# Exploring a minibinder's interface with a CHC2 zinc finger protein

The surface this binder covers runs from the target's N-terminal loop, along a helix of mixed polar and hydrophobic side chains, to neighbouring strands, loops and helices. The target is a bacterial zinc finger CHC2-type domain-containing protein, and the binder is a 79-residue minibinder that meets it mainly with its third and fourth helices.

Target sequence: MKRFTQNDLFELRNHIPIDGLIENRLKMPAKLSEGHFRFLCPLCGEFQTATNPKTNLARCFRCEKNFNTIDMVMTCEKTTFVETVNILKTYRQKLKQGRRSPDSRNSIPDAFQRTENALEAQEEHK

Starting binder: MKYTAKEAYEKIKELLEKGKDFDELYEVFKILSKNKKSAEFLKDLAKEYKETGDKQLGEDILDIAKSYIRYSKYIVEEQ

Computed backbone of the complex, before any changes:
């Protein structure tokens, strides 16, 4: 019996920015075009794709299919669900330890908003 | 009363069409996801969907809801 809670899955779907997962962990070809993060669809091999920071979903418009972080890893790595959850848990820990992620933003994992924005950390008011 | 996951999903489709009672949406999202954070997240998305009229966001909300059904066999049930 697998022992994952819904909260575990919520964290993996929503606190791992899918743009960074695609580009830095999965090493998929990706580019910025017209303000969108375009990734190479793992099913059809086309760039008719985008991610949505509000949902943290990746969509291929040619396949008409959404991928959350779990879907993306399962598809790209051809892993089981359990293997995928473990991959994502490990990657999330690496984000928290070695790569600074502004997780003060509660539920918006957006690579465009992840820029080195230290304005709120620069409280020079004293 | 007992909702199956499919019944909760169909209720969500109905409530998103109506678009007026986000508290009811939250409760059905909570039944489907069995998770308060997920239900709050989906309620916030539904509010934005109704405010903006973004049809893709509406479809994405339904896809997220369906994913709870898809993954349910891997989850320890806590009730």
């Amino acid at each position: 019996m697998k022992r994952f809670t819904q909260n575990d899955l919520f964290e993996l779907r929503n606190h791992i920015p899918i743009d960074g997962l695609i580009e830095n962990r999965l090493k998929m070809p990706a580019k910025l075009s017209e303000g969108h993060f375009r990734f190479l669809c793992p099913l059809c091999g086309e760039f008719q794709t985008a991610t949505n920071p509000k949902t943290n979903l990746a969509r291929c418009f040619r396949c008409e299919k959404n991928f959350n972080t779990i879907d993306m890893v399962m598809t790209c790595e051809k892993t089981t669900f359990v293997e995928t959850v473990n991959i994502l848990k490990t990657y999330r820990q690496k984000l928290k330890q070695g790569r600074r992620s502004p997780d003060s933003r509660n539920s918006i994992p957006d690579a465009f908003q992840r820029t080195e924005n230290a304005l709120e950390a620069q409280e020079e008011h004293k | 009363m007992k909702y199956t996951a499919k019944e909760a999903y169909e209720k969500i489709k109905e409530l998103l069409e109506k678009g007026k009672d986000f508290d009811e949406l939250y409760e059905v999202f909570k039944i489907l996801s069995k998770n308060k954070k997920s239900a709050e997240f989906l309620k916030d998305l539904a509010k934005e969907y109704k405010e903006t009229g973004d049809k893709q966001l509406g479809e994405d909300i339904l896809d997220i809801a369906k994913s709870y059904i898809r993954y349910s066999k891997y989850i320890v049930e806590e009730q």

Nothing here is measured: each complex is a computed model, and each outcome comes from scoring its interface. Every mutant is compared with the parent sequence, meaning the best design so far, and a substitution is carried forward only where stated.

## 1. What happens when lysine replaces the binder's Tyr68?

Y68K removes a helix 4 tyrosine that lies against the target's Arg13 and hydrogen-bonds to it. The result is a large predicted loss. The lysine brings a positive charge close to that arginine, so repulsion probably adds to the cost of losing the ring and its bond.

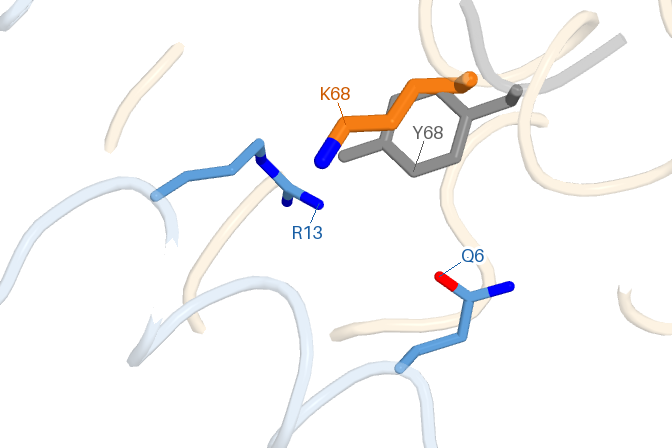
Y68K is shown with the old side chain in gray, the new one in orange, and the target's Gln6 and Arg13 in blue. The close-ups each come from a single predicted structure, whose polar contacts are dashed; a bond that most other predictions lack is treated as absent in the text.

## 2. How does tyrosine fare at binder position 33?

S33Y changes a helix 2 serine that makes a backbone hydrogen bond to the target's Gln6. This mutant scores below the parent sequence. The tyrosine only grazes Gln6, although the binder's Tyr74 gains contact with the target's Val82. The ring may be too bulky for a site where it finds so little to lean on.

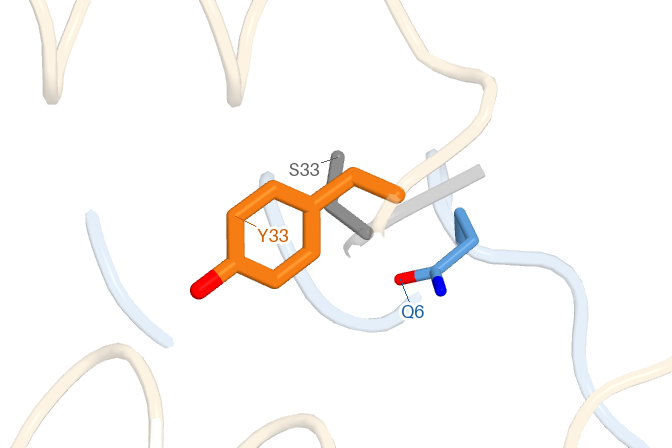
S33Y appears beside the target's Gln6.

## 3. Does methionine at binder position 56 make a difference?

Q56M replaces a helix 4 glutamine that scarcely reaches the target's Arg59. The score is essentially unchanged. Methionine settles against the target's Arg59 and Phe61, and the binder's Glu59 and Asp60 form salt bridges with that arginine. These added contacts do not explain the flat result.

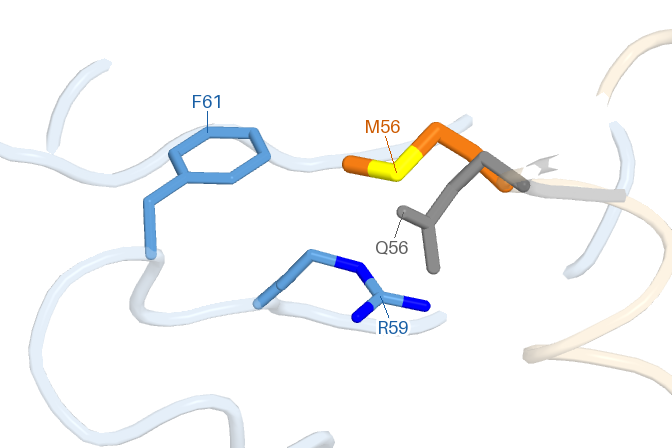
Q56M is drawn with the target's Arg59 and Phe61.

## 4. How does threonine fare at binder position 33?

S33T adds a methyl group to the serine that makes a backbone hydrogen bond to the target's Gln6. The modelled interface improves, and S33T joins the parent sequence. Threonine hardly touches Gln6, while the binder's Tyr74 meets the target's Val82. Both changes also accompany S33Y, so the contacts leave the gain unexplained; a small side chain may simply fit more easily.

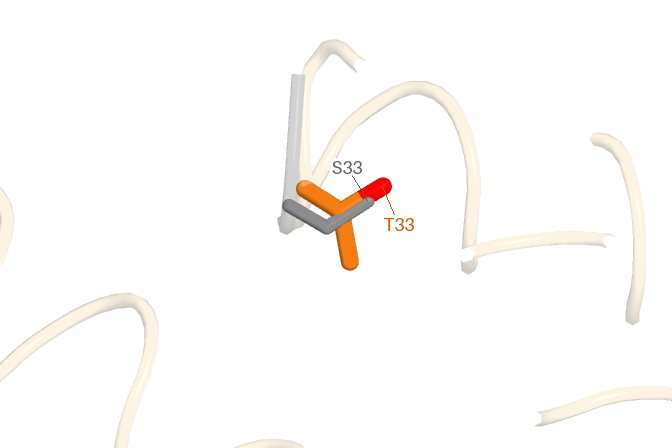
S33T is shown alone, with no target residue near enough to draw.

## 5. What does tryptophan do in place of the binder's Leu45?

L45W enlarges a helix 3 leucine that rests on the target's Thr55. The calculation strongly disfavors it. Tryptophan reaches the target's Lys54 as well as Thr55, and some contacts form elsewhere, but the binder's Asn35, Lys37 and Phe41 lose their respective contacts with the target's Gln6, Glu11 and Asn14. The big ring probably shifts how helix 3 sits.

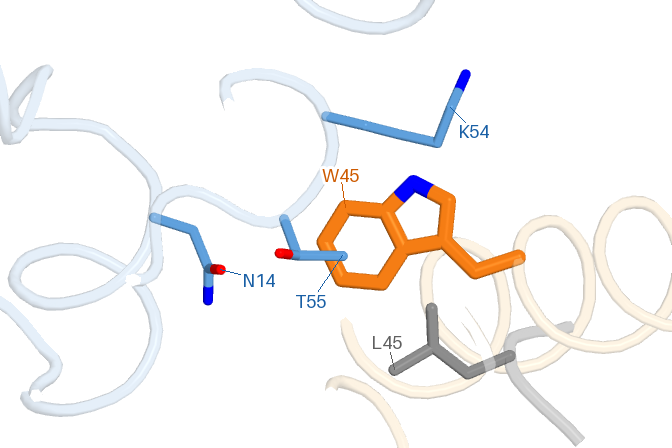
L45W is pictured with the target's Asn14, Lys54 and Thr55.

## 6. What if the binder's Tyr68 becomes an acid?

Y68E replaces the ring that now touches the target's Gln6 and Arg13 and hydrogen-bonds to the latter. The mutant scores far below the parent sequence. Glutamate does form a salt bridge with Arg13. Since either charge fares badly here, the tyrosine's shape and packing seem to matter more than charge pairing.

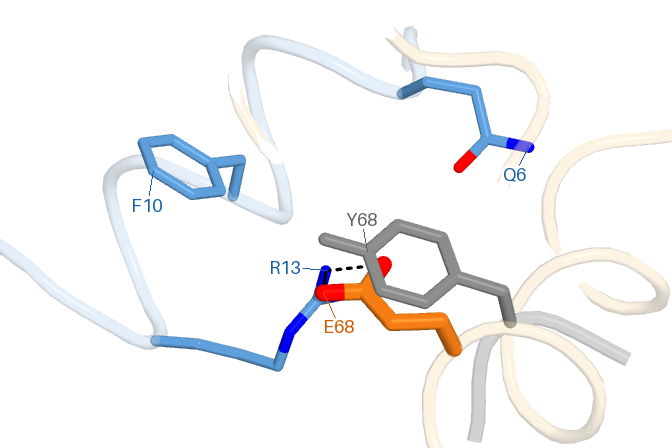
Y68E is seen among the target's Gln6, Phe10 and Arg13.

## 7. Does branching matter at binder position 75?

I75L rearranges an isoleucine, just past helix 4, that contacts the target's Gln6 and Leu9. Leucine is inferior by the score. It keeps both partners and adds the target's Phe4, but the binder's Tyr74 loses the target's Val82. Moving the branch away from the backbone may disturb the neighbouring packing.

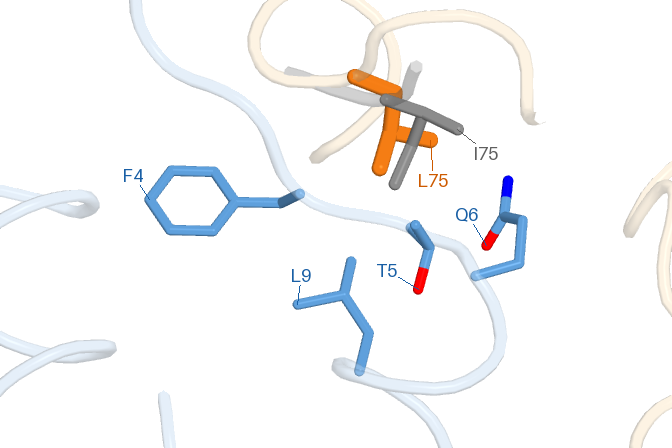
I75L is shown with the target's Phe4, Thr5, Gln6 and Leu9.

## 8. What follows from lengthening the binder's Asn35?

N35Q extends a loop residue that lies against the target's Gln6 and hydrogen-bonds to its Asn7. The modelled interface deteriorates. Glutamine keeps the Gln6 contact but loses the bond, probably because its amide sits too far out. A new bond from the binder's Lys37 to the target's Asn7 apparently does not compensate.

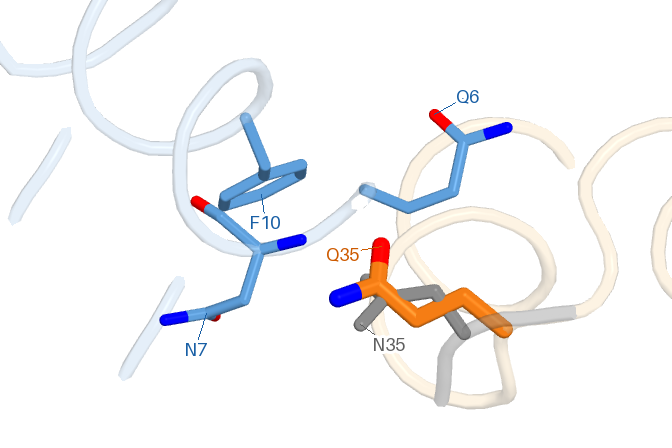
N35Q appears with the target's Gln6, Asn7 and Phe10.

## 9. How does glutamate compare with the binder's Tyr71?

Y71E replaces a helix 4 tyrosine that hydrogen-bonds to the target's Asp71 and touches its Phe81. The two designs score about level. Glutamate still reaches Phe81, forms a salt bridge with the target's Arg13 and hydrogen-bonds to its Asn68. These gains are plausibly offset by the lost bond and the like charge of the target's Asp71 nearby.

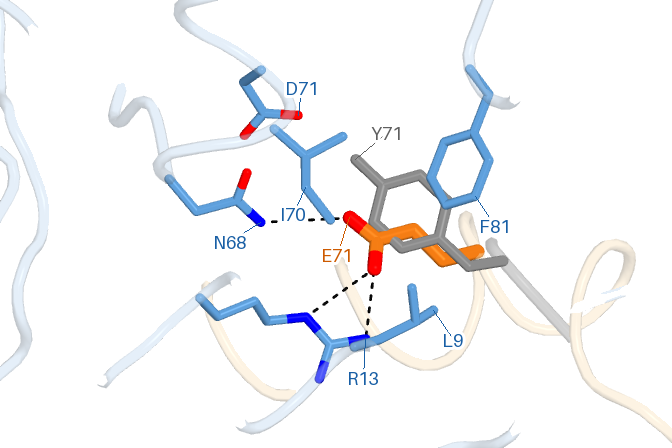
Y71E is drawn among target residues including Arg13, Asn68, Asp71 and Phe81.

## 10. What does lysine do at binder position 76?

V76K changes a loop valine that rests on the target's Arg3 and pairs backbone to backbone with its Phe4. The calculation shows no clear preference. Lysine preserves both interactions and also lies against Phe4. This position probably works largely through its main chain, which the substitution leaves intact.

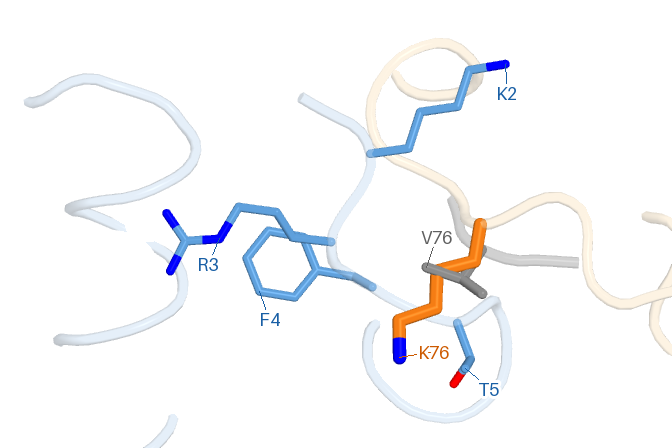
V76K is pictured beside the target's Lys2, Arg3, Phe4 and Thr5.

## 11. What if the binder's Asn35 becomes threonine?

N35T puts a branched alcohol in place of the amide that touches the target's Gln6 and bonds to its Asn7. A predicted loss follows. Threonine retains only the Gln6 contact, though the binder's Tyr71 gains a hydrogen bond to the target's Asn68. The shorter side chain likely cannot reach Asn7.

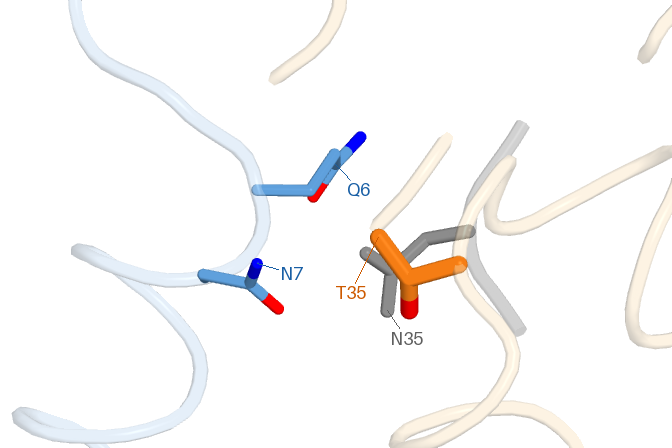
N35T is shown next to the target's Gln6 and Asn7.

## 12. Does the hydroxyl of the binder's Ser38 matter?

S38A removes it from a helix 3 serine that only brushes the target's Phe10. The calculation disfavors this mutant. Alanine sits against Phe10, and the binder's Tyr71 and Ile75 gain contacts with the target's Arg13 and Thr5, respectively. However, the binder's Asn35 loses its hydrogen bond to the target's Asn7, which may outweigh the added packing.

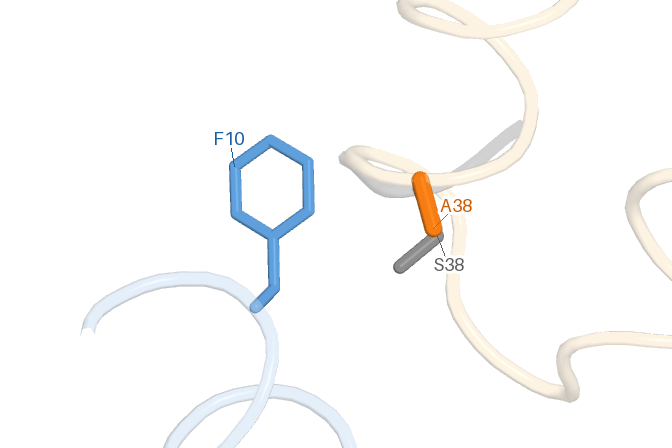
S38A appears beside the target's Phe10.

## 13. What does an extra methyl do at binder position 38?

S38T keeps the hydroxyl while enlarging the serine that grazes the target's Phe10. The mutant is far inferior by the score. The prediction cannot place the binder with confidence, so there are no reliable contacts to interpret. Perhaps the branched side chain crowds this spot or strains the helix.

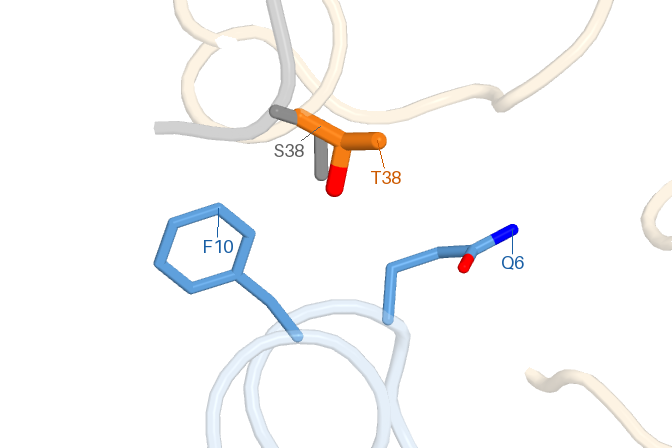
S38T is drawn with the target's Gln6 and Phe10.

## 14. How does serine compare with the binder's Asn35?

N35S shortens the residue that contacts the target's Gln6 and hydrogen-bonds to its Asn7. Serine scores below asparagine. It loses the bond and makes only glancing contact with Gln6, suggesting that a polar group here also needs sufficient reach.

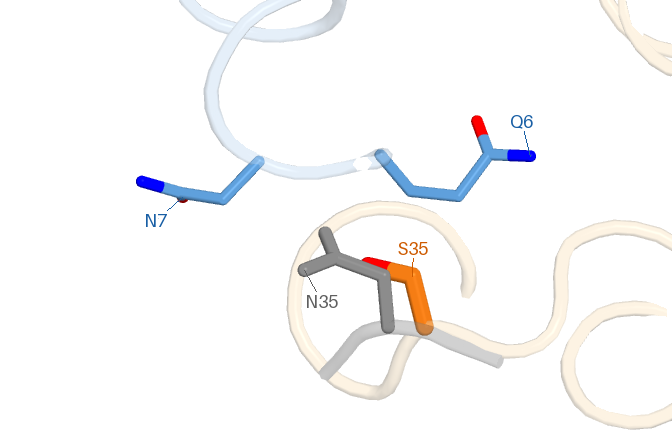
N35S is seen with the target's Gln6 and Asn7.

## 15. What happens when tyrosine replaces the binder's Asp60?

D60Y alters a helix 4 aspartate that lies against the target's Leu57 and hydrogen-bonds to its Asn66. The modelled interface deteriorates sharply. No trustworthy arrangement of the complex emerges, so the cause is uncertain, but a large ring may not fit where the short acid makes its bond.

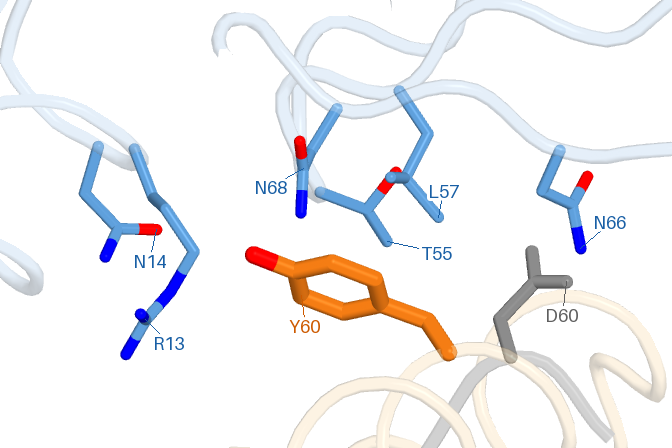
D60Y is shown among target residues including Thr55, Leu57, Asn66 and Asn68.

## 16. What if binder position 71 has no side chain?

Y71G removes the tyrosine that bonds to the target's Asp71 and touches its Phe81. The predicted loss is large. Glycine barely reaches the target's Leu9 and Phe81, and the binder's Asn35 loses its bond to the target's Asn7, although the binder's Ile75 adds contacts with the target's Phe4 and Thr5. An unfilled space and a more flexible helix are both plausible causes.

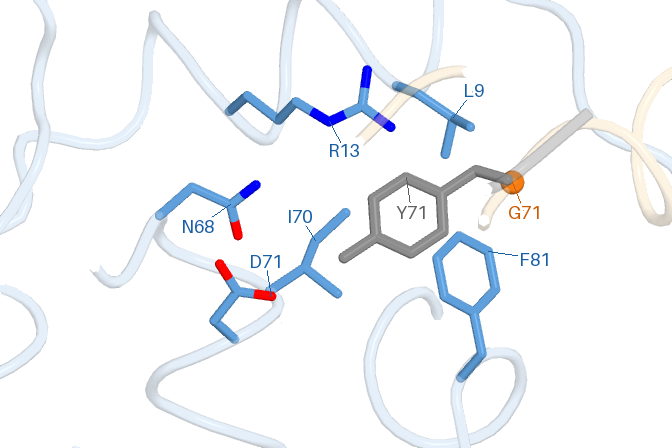
Y71G is pictured with target residues including Leu9, Ile70, Asp71 and Phe81.

## 17. How does valine fare at binder position 75?

I75V trims a carbon from the isoleucine that contacts the target's Gln6 and Leu9. The calculation favors it, and I75V is carried forward alongside S33T. Valine keeps only the Gln6 contact, so added packing does not explain the gain. Unlike leucine, it retains the branch next to the backbone, and its smaller size may let the loop settle more comfortably.

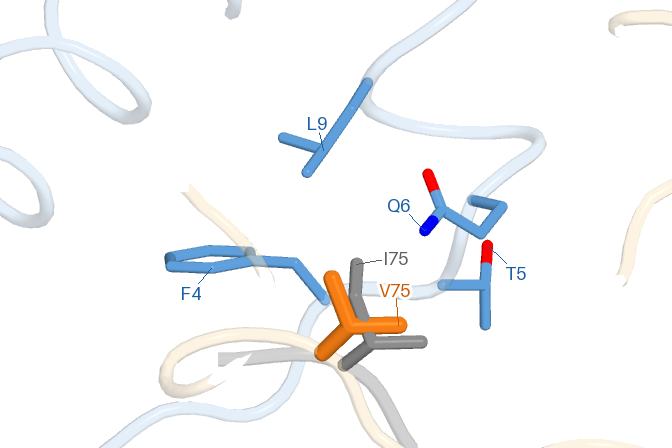
I75V appears with the target's Phe4, Thr5, Gln6 and Leu9.

## 18. What if the binder's Asn35 becomes histidine?

N35H puts a polar ring in place of the amide that touches the target's Gln6 and bonds to its Asn7. This brings a predicted gain, and N35H enters the parent sequence. Histidine keeps the hydrogen bond and lies against the target's Gln6, Asn7 and Phe10, while the binder's Thr33 gains a backbone hydrogen bond to Gln6. The likely advantage is broader packing without giving up the bond that glutamine, threonine and serine lose.

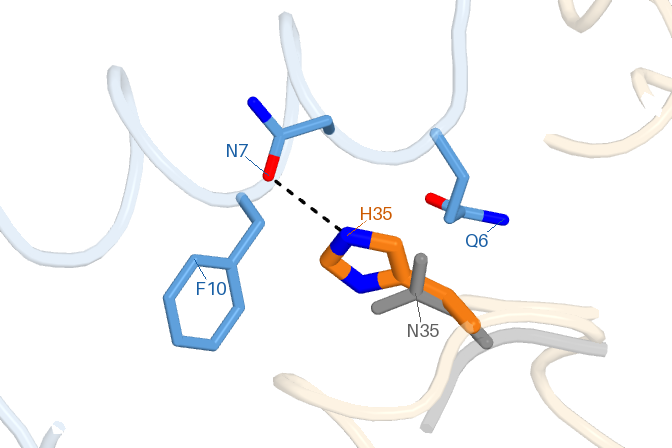
N35H is drawn beside the target's Gln6, Asn7 and Phe10.

## 19. How does aspartate compare with the binder's Tyr71?

Y71D replaces a tyrosine that now rests on the target's Ile70 and Phe81 and bonds to the target's Asp71. The score hardly moves. The new aspartate touches Phe81 and forms a salt bridge with the target's Arg13. As with glutamate, that pairing probably makes up for the missing ring, which glycine cannot do.

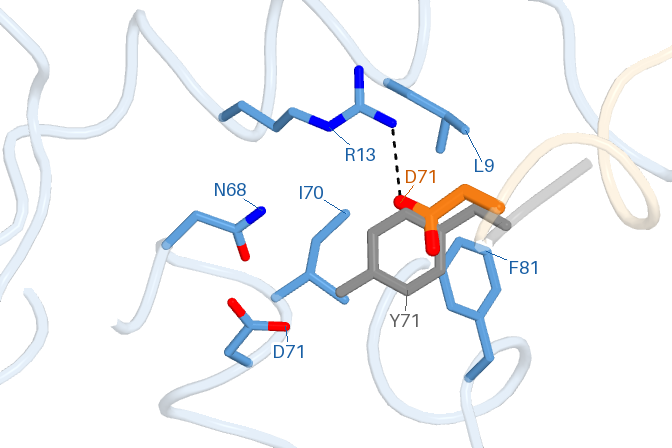
Y71D is shown among target residues including Arg13, Ile70, Asp71 and Phe81.

## What does this target want from a binder?

The best design carries S33T, I75V and N35H. It scores far above the starting binder, and its interface is predicted with confidence.

Final binder: MKYTAKEAYEKIKELLEKGKDFDELYEVFKILTKHKKSAEFLKDLAKEYKETGDKQLGEDILDIAKSYIRYSKYVVEEQ

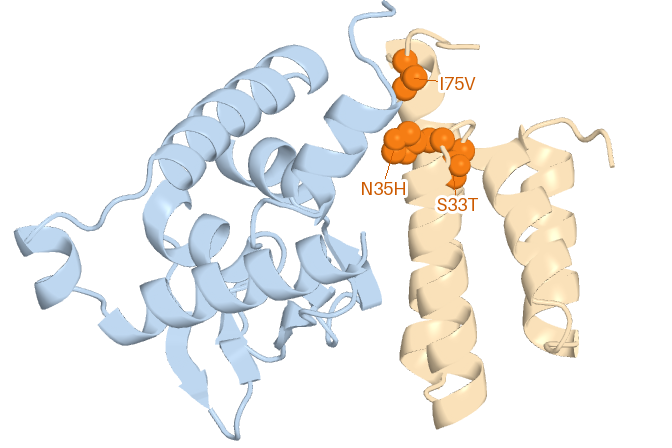
The whole final complex is shown with the target in pale blue, the binder in pale orange, and the side chains that differ from the start as orange spheres.

The predictions favor a close fit to the target's helix bearing Gln6, Asn7, Phe10 and Arg13. On the binder, that means tyrosine at 68 to cover Arg13, histidine at 35 to combine packing with a hydrogen bond to Asn7, and compact residues nearby: threonine at 33, serine at 38 and valine at 75. Across the site, they favor keeping the binder's Leu45 on the target's Thr55, and the binder's Asp60 against the target's Leu57 and Asn66.

Other binder positions allow more choice. Position 71 accepts tyrosine or an acid, each touching the target's Phe81 and finding a polar partner. Position 76 holds its backbone bond with valine or lysine, and position 56 takes glutamine or methionine. Modelled salt bridges also join the binder's Lys37, Glu48 and Arg70 to the target's Glu11, Lys54 and Asp71, respectively, though no mutant tests them directly.

The calculations argue against large aromatic rings at binder positions 33, 45 and 60, either charge at 68, glycine at 71, leucine at 75, alanine or threonine at 38, and residues at 35 that let go of the target's Asn7. Extra contacts alone are a poor guide to predicted binding on this surface, where side-chain size and the survival of neighbouring interactions appear to count for more.